User: The target is the organic hydroperoxide reductase OsmC/OhrA.

Target sequence: MKHLFRAAVKWTLKQKQEDSTKRFYSKSHQIRIEGKPILDVSAAKAFKGDPELYNPEDLLLSSLVSCHMMSYLYVCSQNGIEVLEYSDEAEATLEVSPDGSGRFVLAHLNPKVKIANANQIELANALHTKANQLCFIANSCNFPVLHHGSCEVLTV

Starting minibinder: SERERILFIISLYAEAISNLLSQMPRHVRRASEGSKEEVRKAYLEQIKRHSEDILRLIERLKALQ

The predicted pose of the binder on its target:
């Protein structure tokens, strides 16, 4: 079964910079997906983009975080585990080569999970391995996407 | 049963280790020369953590017998 996704981008040269005598152009643009809020995007700060806007690296890492969380919630549900809270402070390293090209070296997901039943902590921790195998975005990456999860019981 | 649950968890970690071992050469090859050791080390650390989990679970199985 295949599913089609669409996104559109449009960029227009802007010459409103008073000091634009140098070859420096705005990299800010909009990505449009039908029925969704517009994404305001630029290059990363390190690449002379607007640091207040998302960049392609943020978007890729965010897609990994989101996909893993949803895959994890699914596999937990299939194994009778009620996840009460989920958070993740993830990181990814990008390397730029001397020729100006670049690629991600690796990504680390750091999920923190809270569940209702202490007897399920070990299974909940192990299910990150299954979530990683199911994650569509991780399976599409040509760099390691690793996980370092923890799980505790939420005291009510 | 608790024995069946522990064996299932061990199987999840074992499958994860197998997948990591399969991925590691491909992703190390794609890494830049200066990053290959960092990528290799990250894979081996993840495999080590899963192996430690398996060992701990094996001790629990032995305690049930």
């Amino acid at each position: 079964m295949k599913h089609l996704f669409r996104a559109a981008v449009k960029w227009t040269l802007k010459q409103k910079q008073e000091d634009s005598t140098k070859r420096f152009y705005s990299k800010s643009h909009q990505i449009r997906i039908e029925g969704k809020p517009i994404l305001d995007v630029s290059a990363a700060k390190a690449f002379k983009g607007d640091p207040e806007l998302y960049n392609p690296e943020d978007l890729l890492l965010s897609s990994l975080v989101s996909c893993h969380m949803m895959s994890y919630l699914y596999v937990c549900s299939q194994n009778g585990i009620e996840v009460l809270e989920y958070s993740d402070e993830a990181e990814a390293t990008l390397e730029v080569s001397p020729d100006g090209s670049g690629r991600f070296v690796l990504a680390h997901l750091n999920p923190k999970v809270k569940i209702a039943n202490a007897n399920q902590i070990e299974l909940a921790n192990a299910l990150h391995t299954k979530a990683n195998q199911l994650c569509f975005i991780a399976n599409s990456c040509n760099f390691p996407v690793l996980h370092h999860g923890s799980c505790e019981v939420l005291t009510v | 049963s608790e024995r069946e649950r522990i064996l299932f968890i061990i199987s999840l970690y074992a499958e994860a280790i197998s997948n990591l071992l399969s991925q590691m050469p491909r992703h190390v090859r794609r890494a830049s020369e200066g990053s290959k050791e960092e990528v290799r080390k990250a894979y081996l650390e993840q495999i080590k953590r899963h192996s430690e989990d398996i060992l701990r679970l094996i001790e629990r199985l032995k305690a049930l017998q």

Expert: All structures and binding effects discussed here are computed, not measured.

User: The first trial makes E15Y, H27L and R56M in the binder. What happens?

Expert: The modelled interface deteriorates, so the starting design remains the reference, the best so far on which each trial builds. Tyr15 still meets target Gln133, and Leu27 lies against target Asn142, Phe143 and Pro144, as histidine does. Met56 gives up only a faint contact with target Glu122. Such similar contacts leave the decline unexplained.

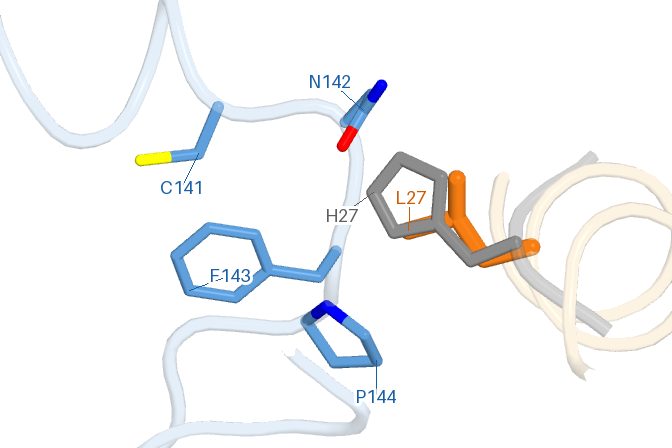
H27L beside target Cys141, Asn142, Phe143 and Pro144, with the old side chain gray, the new one orange and the target residues blue. Here and below, any dashes link polar atoms that lie close in one sampled model; a bond that most other predictions lack is treated as absent in the text.

User: What about V39T?

Expert: This edit makes the modelled interface deteriorate. Binder Val39 touches target Val105 and Pro144, whereas threonine keeps only Pro144, and binder Glu38 picks up Val105. Threonine has nearly valine's shape, but its hydroxyl probably suits this nonpolar patch less well than a methyl.

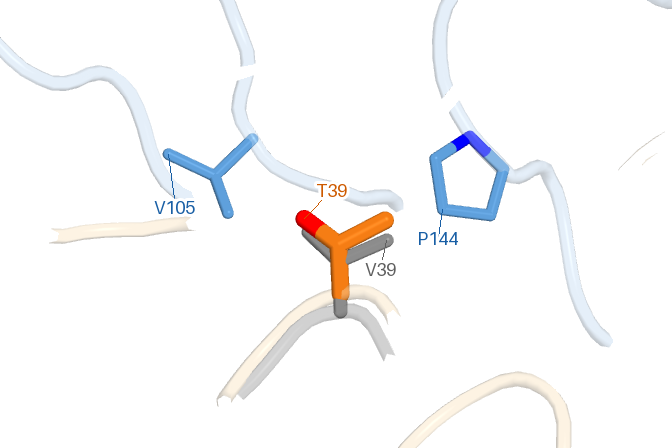
V39T with target Val105 and Pro144.

User: And S35D with L57I?

Expert: The modelled interface deteriorates. Binder Ser35 hydrogen-bonds to target Glu95, and aspartate replaces that bond with neighboring negative charges, a likely cost. Ile57 gains contact with target Glu122, while binder Arg30 loses its backbone bond to target Arg103. Neither edit's effect is isolated.

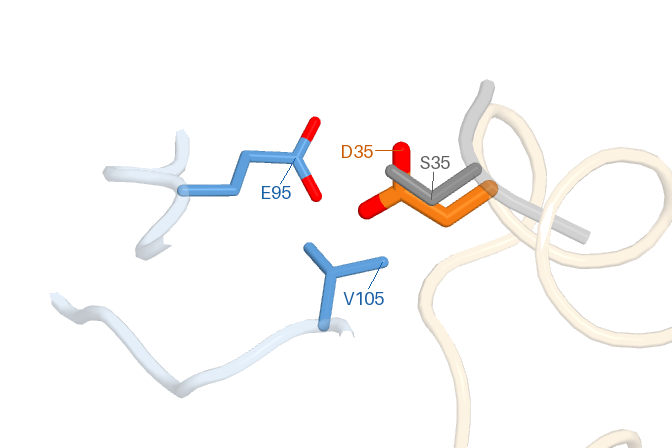
S35D with target Glu95 and Val105.

User: How do F8W, L12F and N19Q fare?

Expert: Together they cause the modelled interface to deteriorate. Trp8 stays on target Leu123, and Gln19 turns a marginal contact with target Gln133 into a hydrogen bond. Where Leu12 rests on target Ala126, Phe12 also reaches Leu123, Leu127 and Lys130. More contact need not mean a better fit, and the larger rings may sit awkwardly against this target helix.

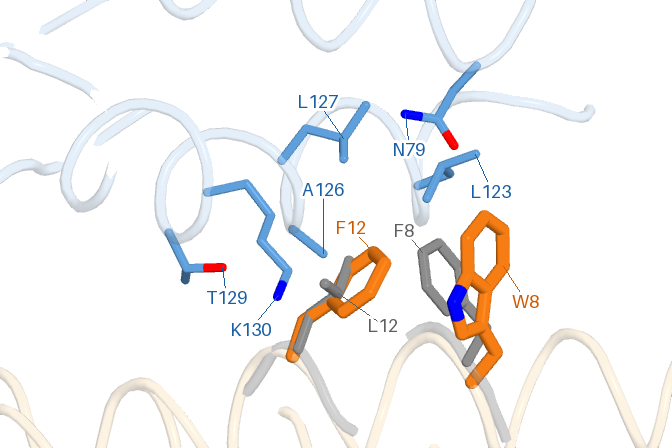
L12F and F8W near target Leu123, Ala126, Leu127 and Lys130.

User: What does L12R do alone?

Expert: The modelled interface deteriorates sharply. The binder cannot be placed reliably, so its new contacts are unknown. Leu12 covers target Ala126, and a long, charged side chain is probably hard to accommodate on that nonpolar spot.

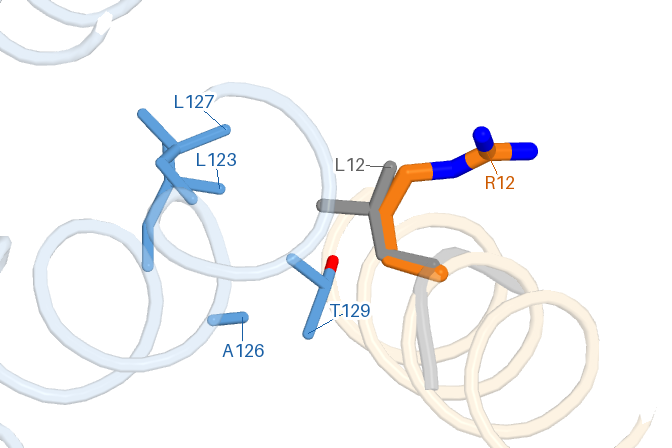
L12R near target Leu123, Ala126, Leu127 and Thr129.

User: What comes of N19D plus R60D?

Expert: The modelled interface holds about level, and the reference stays. Asp60 loses arginine's salt bridge to target Glu122, while Asp19 and binder Glu15 gain hydrogen bonds to target Gln133. These changes may cancel, or each may matter little.

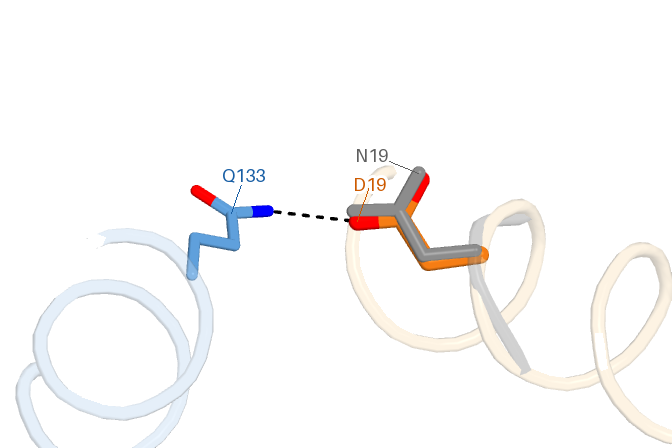
N19D with target Gln133.

User: How about R5F, I9Y and A31L?

Expert: A large deterioration of the modelled interface follows, with no dependable binding arrangement. In the reference, Ile9 nestles against target Glu122 and Leu123, while Arg5 and Ala31 only graze target Asn119 and Arg103, respectively. Crowding by Tyr9 is plausible, but any of the edits could contribute.

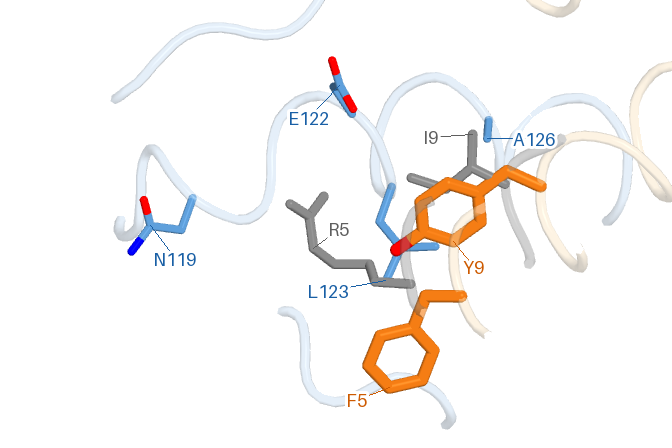
I9Y and R5F near target Asn119, Glu122, Leu123 and Ala126.

User: What happens with N19R, H27Y and V39Y?

Expert: The modelled interface deteriorates greatly. Each new side chain adds hydrogen bonding to the target: Arg19 to Asn132, Tyr27 to the Cys141 backbone, and Tyr39 to the backbone of Phe104 and Val105. However, binder position 27 loses target Pro144, and binder Ser35 loses target Val105. The bulky tyrosines may disturb the fit more than the bonds repay.

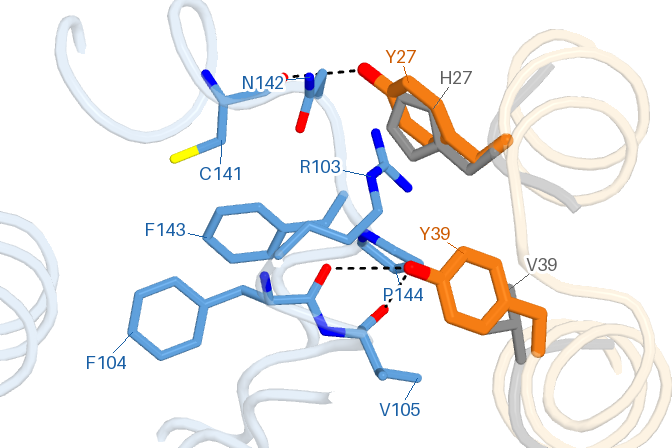
V39Y and H27Y near target Phe104, Val105, Cys141 and Pro144.

User: Does R56Q change anything?

Expert: It leaves the modelled interface essentially unchanged and is not kept. Arg56 only brushes target Glu122, and glutamine has no lasting partner, so there seems little to lose.

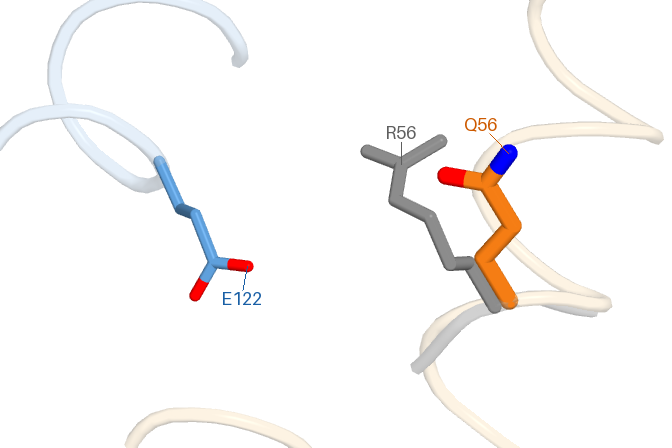
R56Q with target Glu122.

User: And N19T?

Expert: The modelled interface is much the same, so the reference stands. Asparagine and threonine both just skim target Gln133, suggesting a peripheral position.

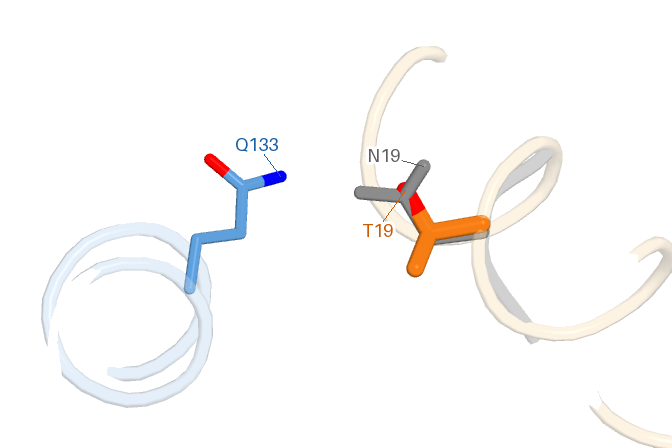
N19T with target Gln133.

User: What is the effect of R30H?

Expert: The modelled interface improves, and this design becomes the reference. His30 preserves both the bond from its own backbone to target Arg103 and the contact with target Asn142. Arg30 puts a positive charge beside Arg103, so the mostly neutral histidine probably helps by relieving repulsion.

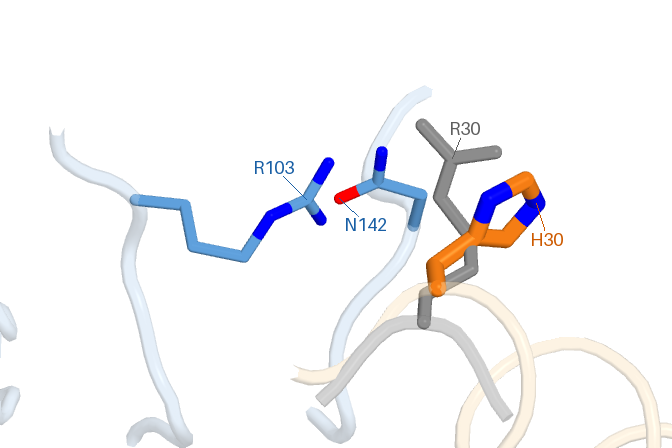
R30H with target Arg103 and Asn142.

User: What do I9H, S35I and L57I do to that reference?

Expert: They make the modelled interface deteriorate severely, leaving the binder's placement uncertain. His9 brings polarity where isoleucine meets target Glu122 and Leu123, and the Ile35 side chain cannot reproduce serine's hydrogen bond to target Glu95. Both are plausible costs, though a role for position 57, previously at the fringe of Glu122, cannot be excluded.

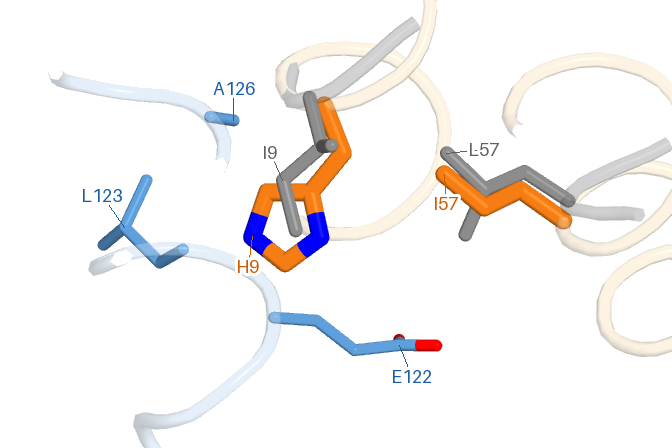
I9H and L57I near target Glu122, Leu123 and Ala126.

User: How does the trial with A16G, Q23K and E38W turn out?

Expert: It improves the modelled interface, and all three edits enter the reference. Trp38 covers target Thr93 as well as Val105 and Leu106, which glutamate already touches; a broad ring plausibly suits this largely nonpolar strand surface. Lys23 hydrogen-bonds to target Asn139, where glutamine has no steady partner. Gly16 gives up most of alanine's contact with target Thr129, while binder Leu12 gains a backbone bond to Thr129 and contact with target Leu127. No single edit can take the credit.

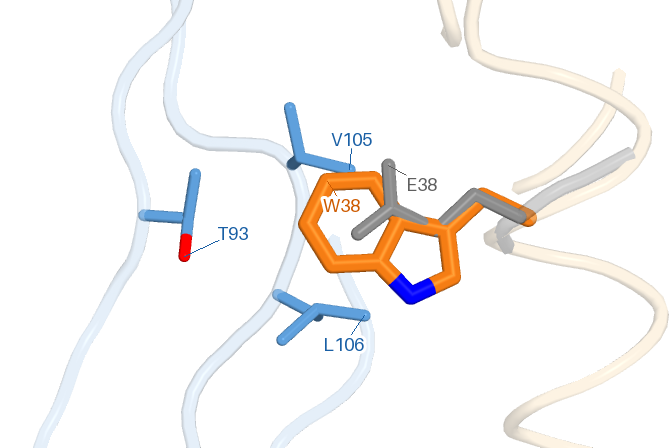
E38W with target Thr93, Val105 and Leu106.

User: What about H50F and L57A?

Expert: With this pair the modelled interface improves, and both are carried forward. Phe50 retains histidine's contact with target Thr129 and adds target His147, perhaps filling the space between helix and strand more fully. Ala57 drops a glancing contact with target Glu122, against which binder Arg60 now settles, and binder Ile9 reaches target Ala126. Either edit could drive the gain.

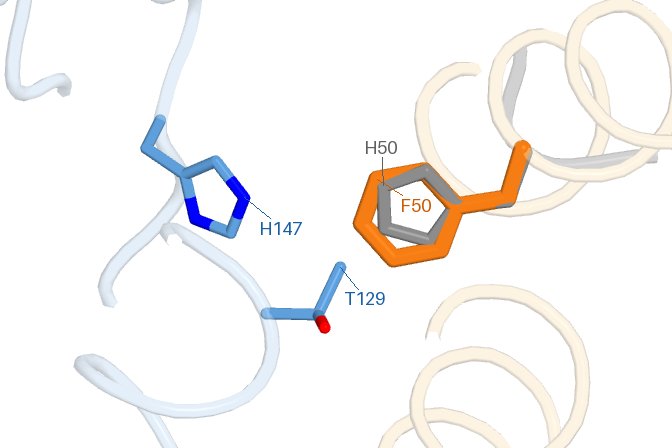
H50F with target Thr129 and His147.

User: And F8I with K23R?

Expert: The modelled interface deteriorates. Arg23 keeps lysine's bond to target Asn139 and adds one to Asn132, but Ile8 hardly reaches target Leu123, on which phenylalanine rests. The lost nonpolar contact may outweigh the added bond, though the edits are not tested separately.

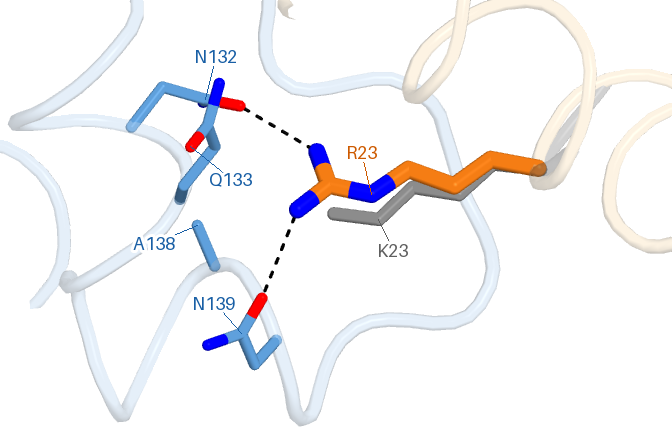
K23R near target Asn132, Gln133, Ala138 and Asn139.

User: What does L12W give?

Expert: It gives a steep deterioration of the modelled interface. Trp12 touches target Leu127 and Lys130 but loses leucine's contact with Ala126 and backbone bond to Thr129. Binder Phe8 also leaves target Leu123, and binder His30 loses its bond to target Arg103. The ring seems too large for this site and may shift the whole binder.

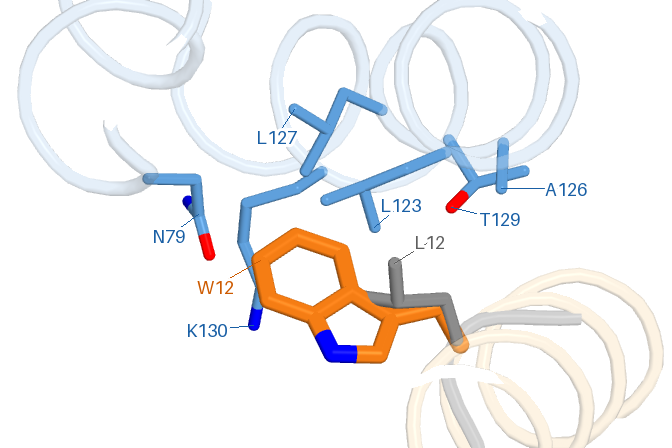
L12W near target Leu123, Ala126, Leu127, Thr129 and Lys130.

User: How does Y43S compare with the reference?

Expert: Here the modelled interface deteriorates. Tyr43 lies across target Pro144 and Leu146, which the short serine scarcely reaches. New contacts elsewhere, including binder Leu20 with target Leu146, apparently cannot replace the ring.

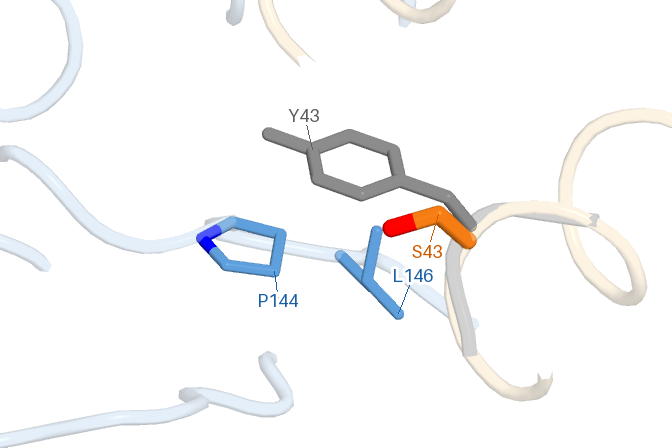
Y43S with target Pro144 and Leu146.

User: What about I9V together with Y43H?

Expert: The modelled interface deteriorates heavily. Val9 keeps isoleucine's target partners, Glu122, Leu123 and Ala126, while His43 holds target Pro144 but loses Leu146. That echoes the serine result, although the smaller valine may also fit less snugly.

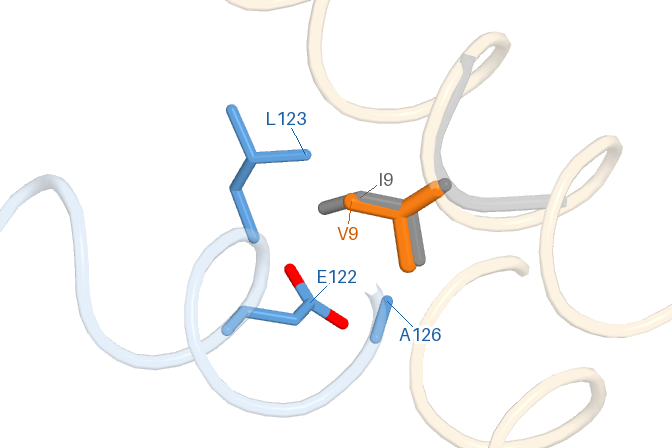
I9V with target Glu122, Leu123 and Ala126.

User: And H30P?

Expert: The edit brings a large deterioration in the modelled interface. Pro30 touches target Arg103 but loses histidine's backbone bond to it and the contact with target Asn142. Binder Ser35 and Tyr43 also lose target Val105 and Leu146, respectively. Proline constrains the backbone and probably distorts the end of the first helix and the adjoining loop.

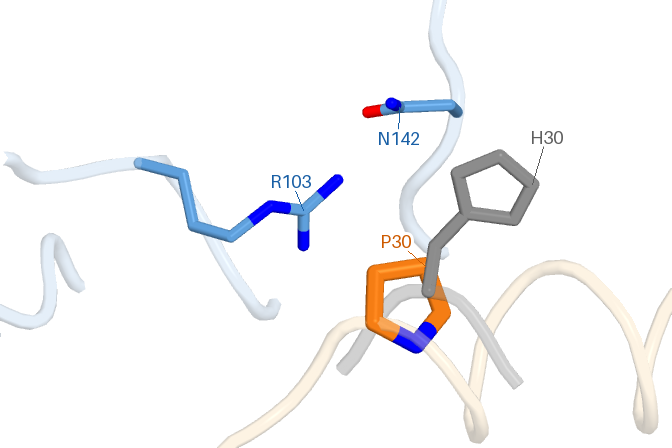
H30P with target Arg103 and Asn142.

User: Which design is best overall?

Expert: It is the reference carrying A16G, Q23K, R30H, E38W, H50F and L57A. Its modelled interface improves greatly on the start and is predicted with confidence.

Final sequence: SERERILFIISLYAEGISNLLSKMPRHVRHASEGSKEWVRKAYLEQIKRFSEDILRAIERLKALQ

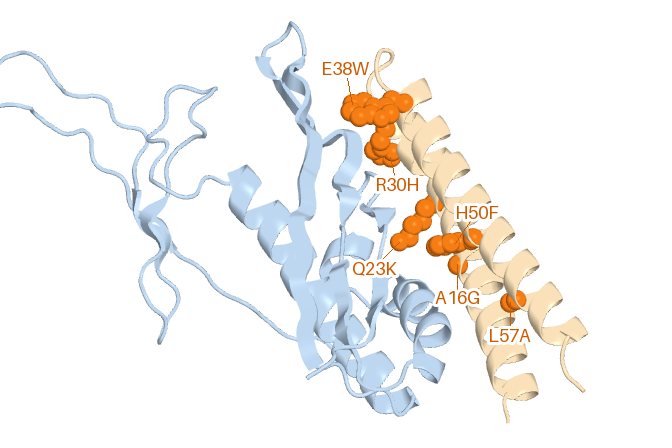
The final complex, with the target pale blue, the binder pale orange and side chains that differ from the start as orange spheres.

User: What does this target want from a binder?

Expert: On the binder's first helix, the predictions favor nonpolar Phe8, Ile9 and Leu12 against target Leu123, Ala126 and Leu127, with leucine clearly preferred to arginine or tryptophan at 12. Farther along, they favor a mostly neutral histidine at 30 beside target Arg103. The best model also has hydrogen bonds from binder Lys23 to target Asn139, His27 to the target's Cys141 backbone, and loop residues Ser32 and Ser35 to target Glu95.

On the second helix, they favor compact, nonpolar Val39 against target Val105 and Pro144, and Tyr43 spanning target Pro144 and Leu146. Aromatic rings at 38 and 50 also appear suitable, though that evidence, like the evidence for Lys23, comes from combined edits.

The predictions argue against like charges beside target Glu95 or Arg103, charge or extra bulk at binder position 12, proline at 30, added polarity at 39 and a small side chain at 43. Extra hydrogen bonds do not appear to compensate for disturbing the nonpolar fit.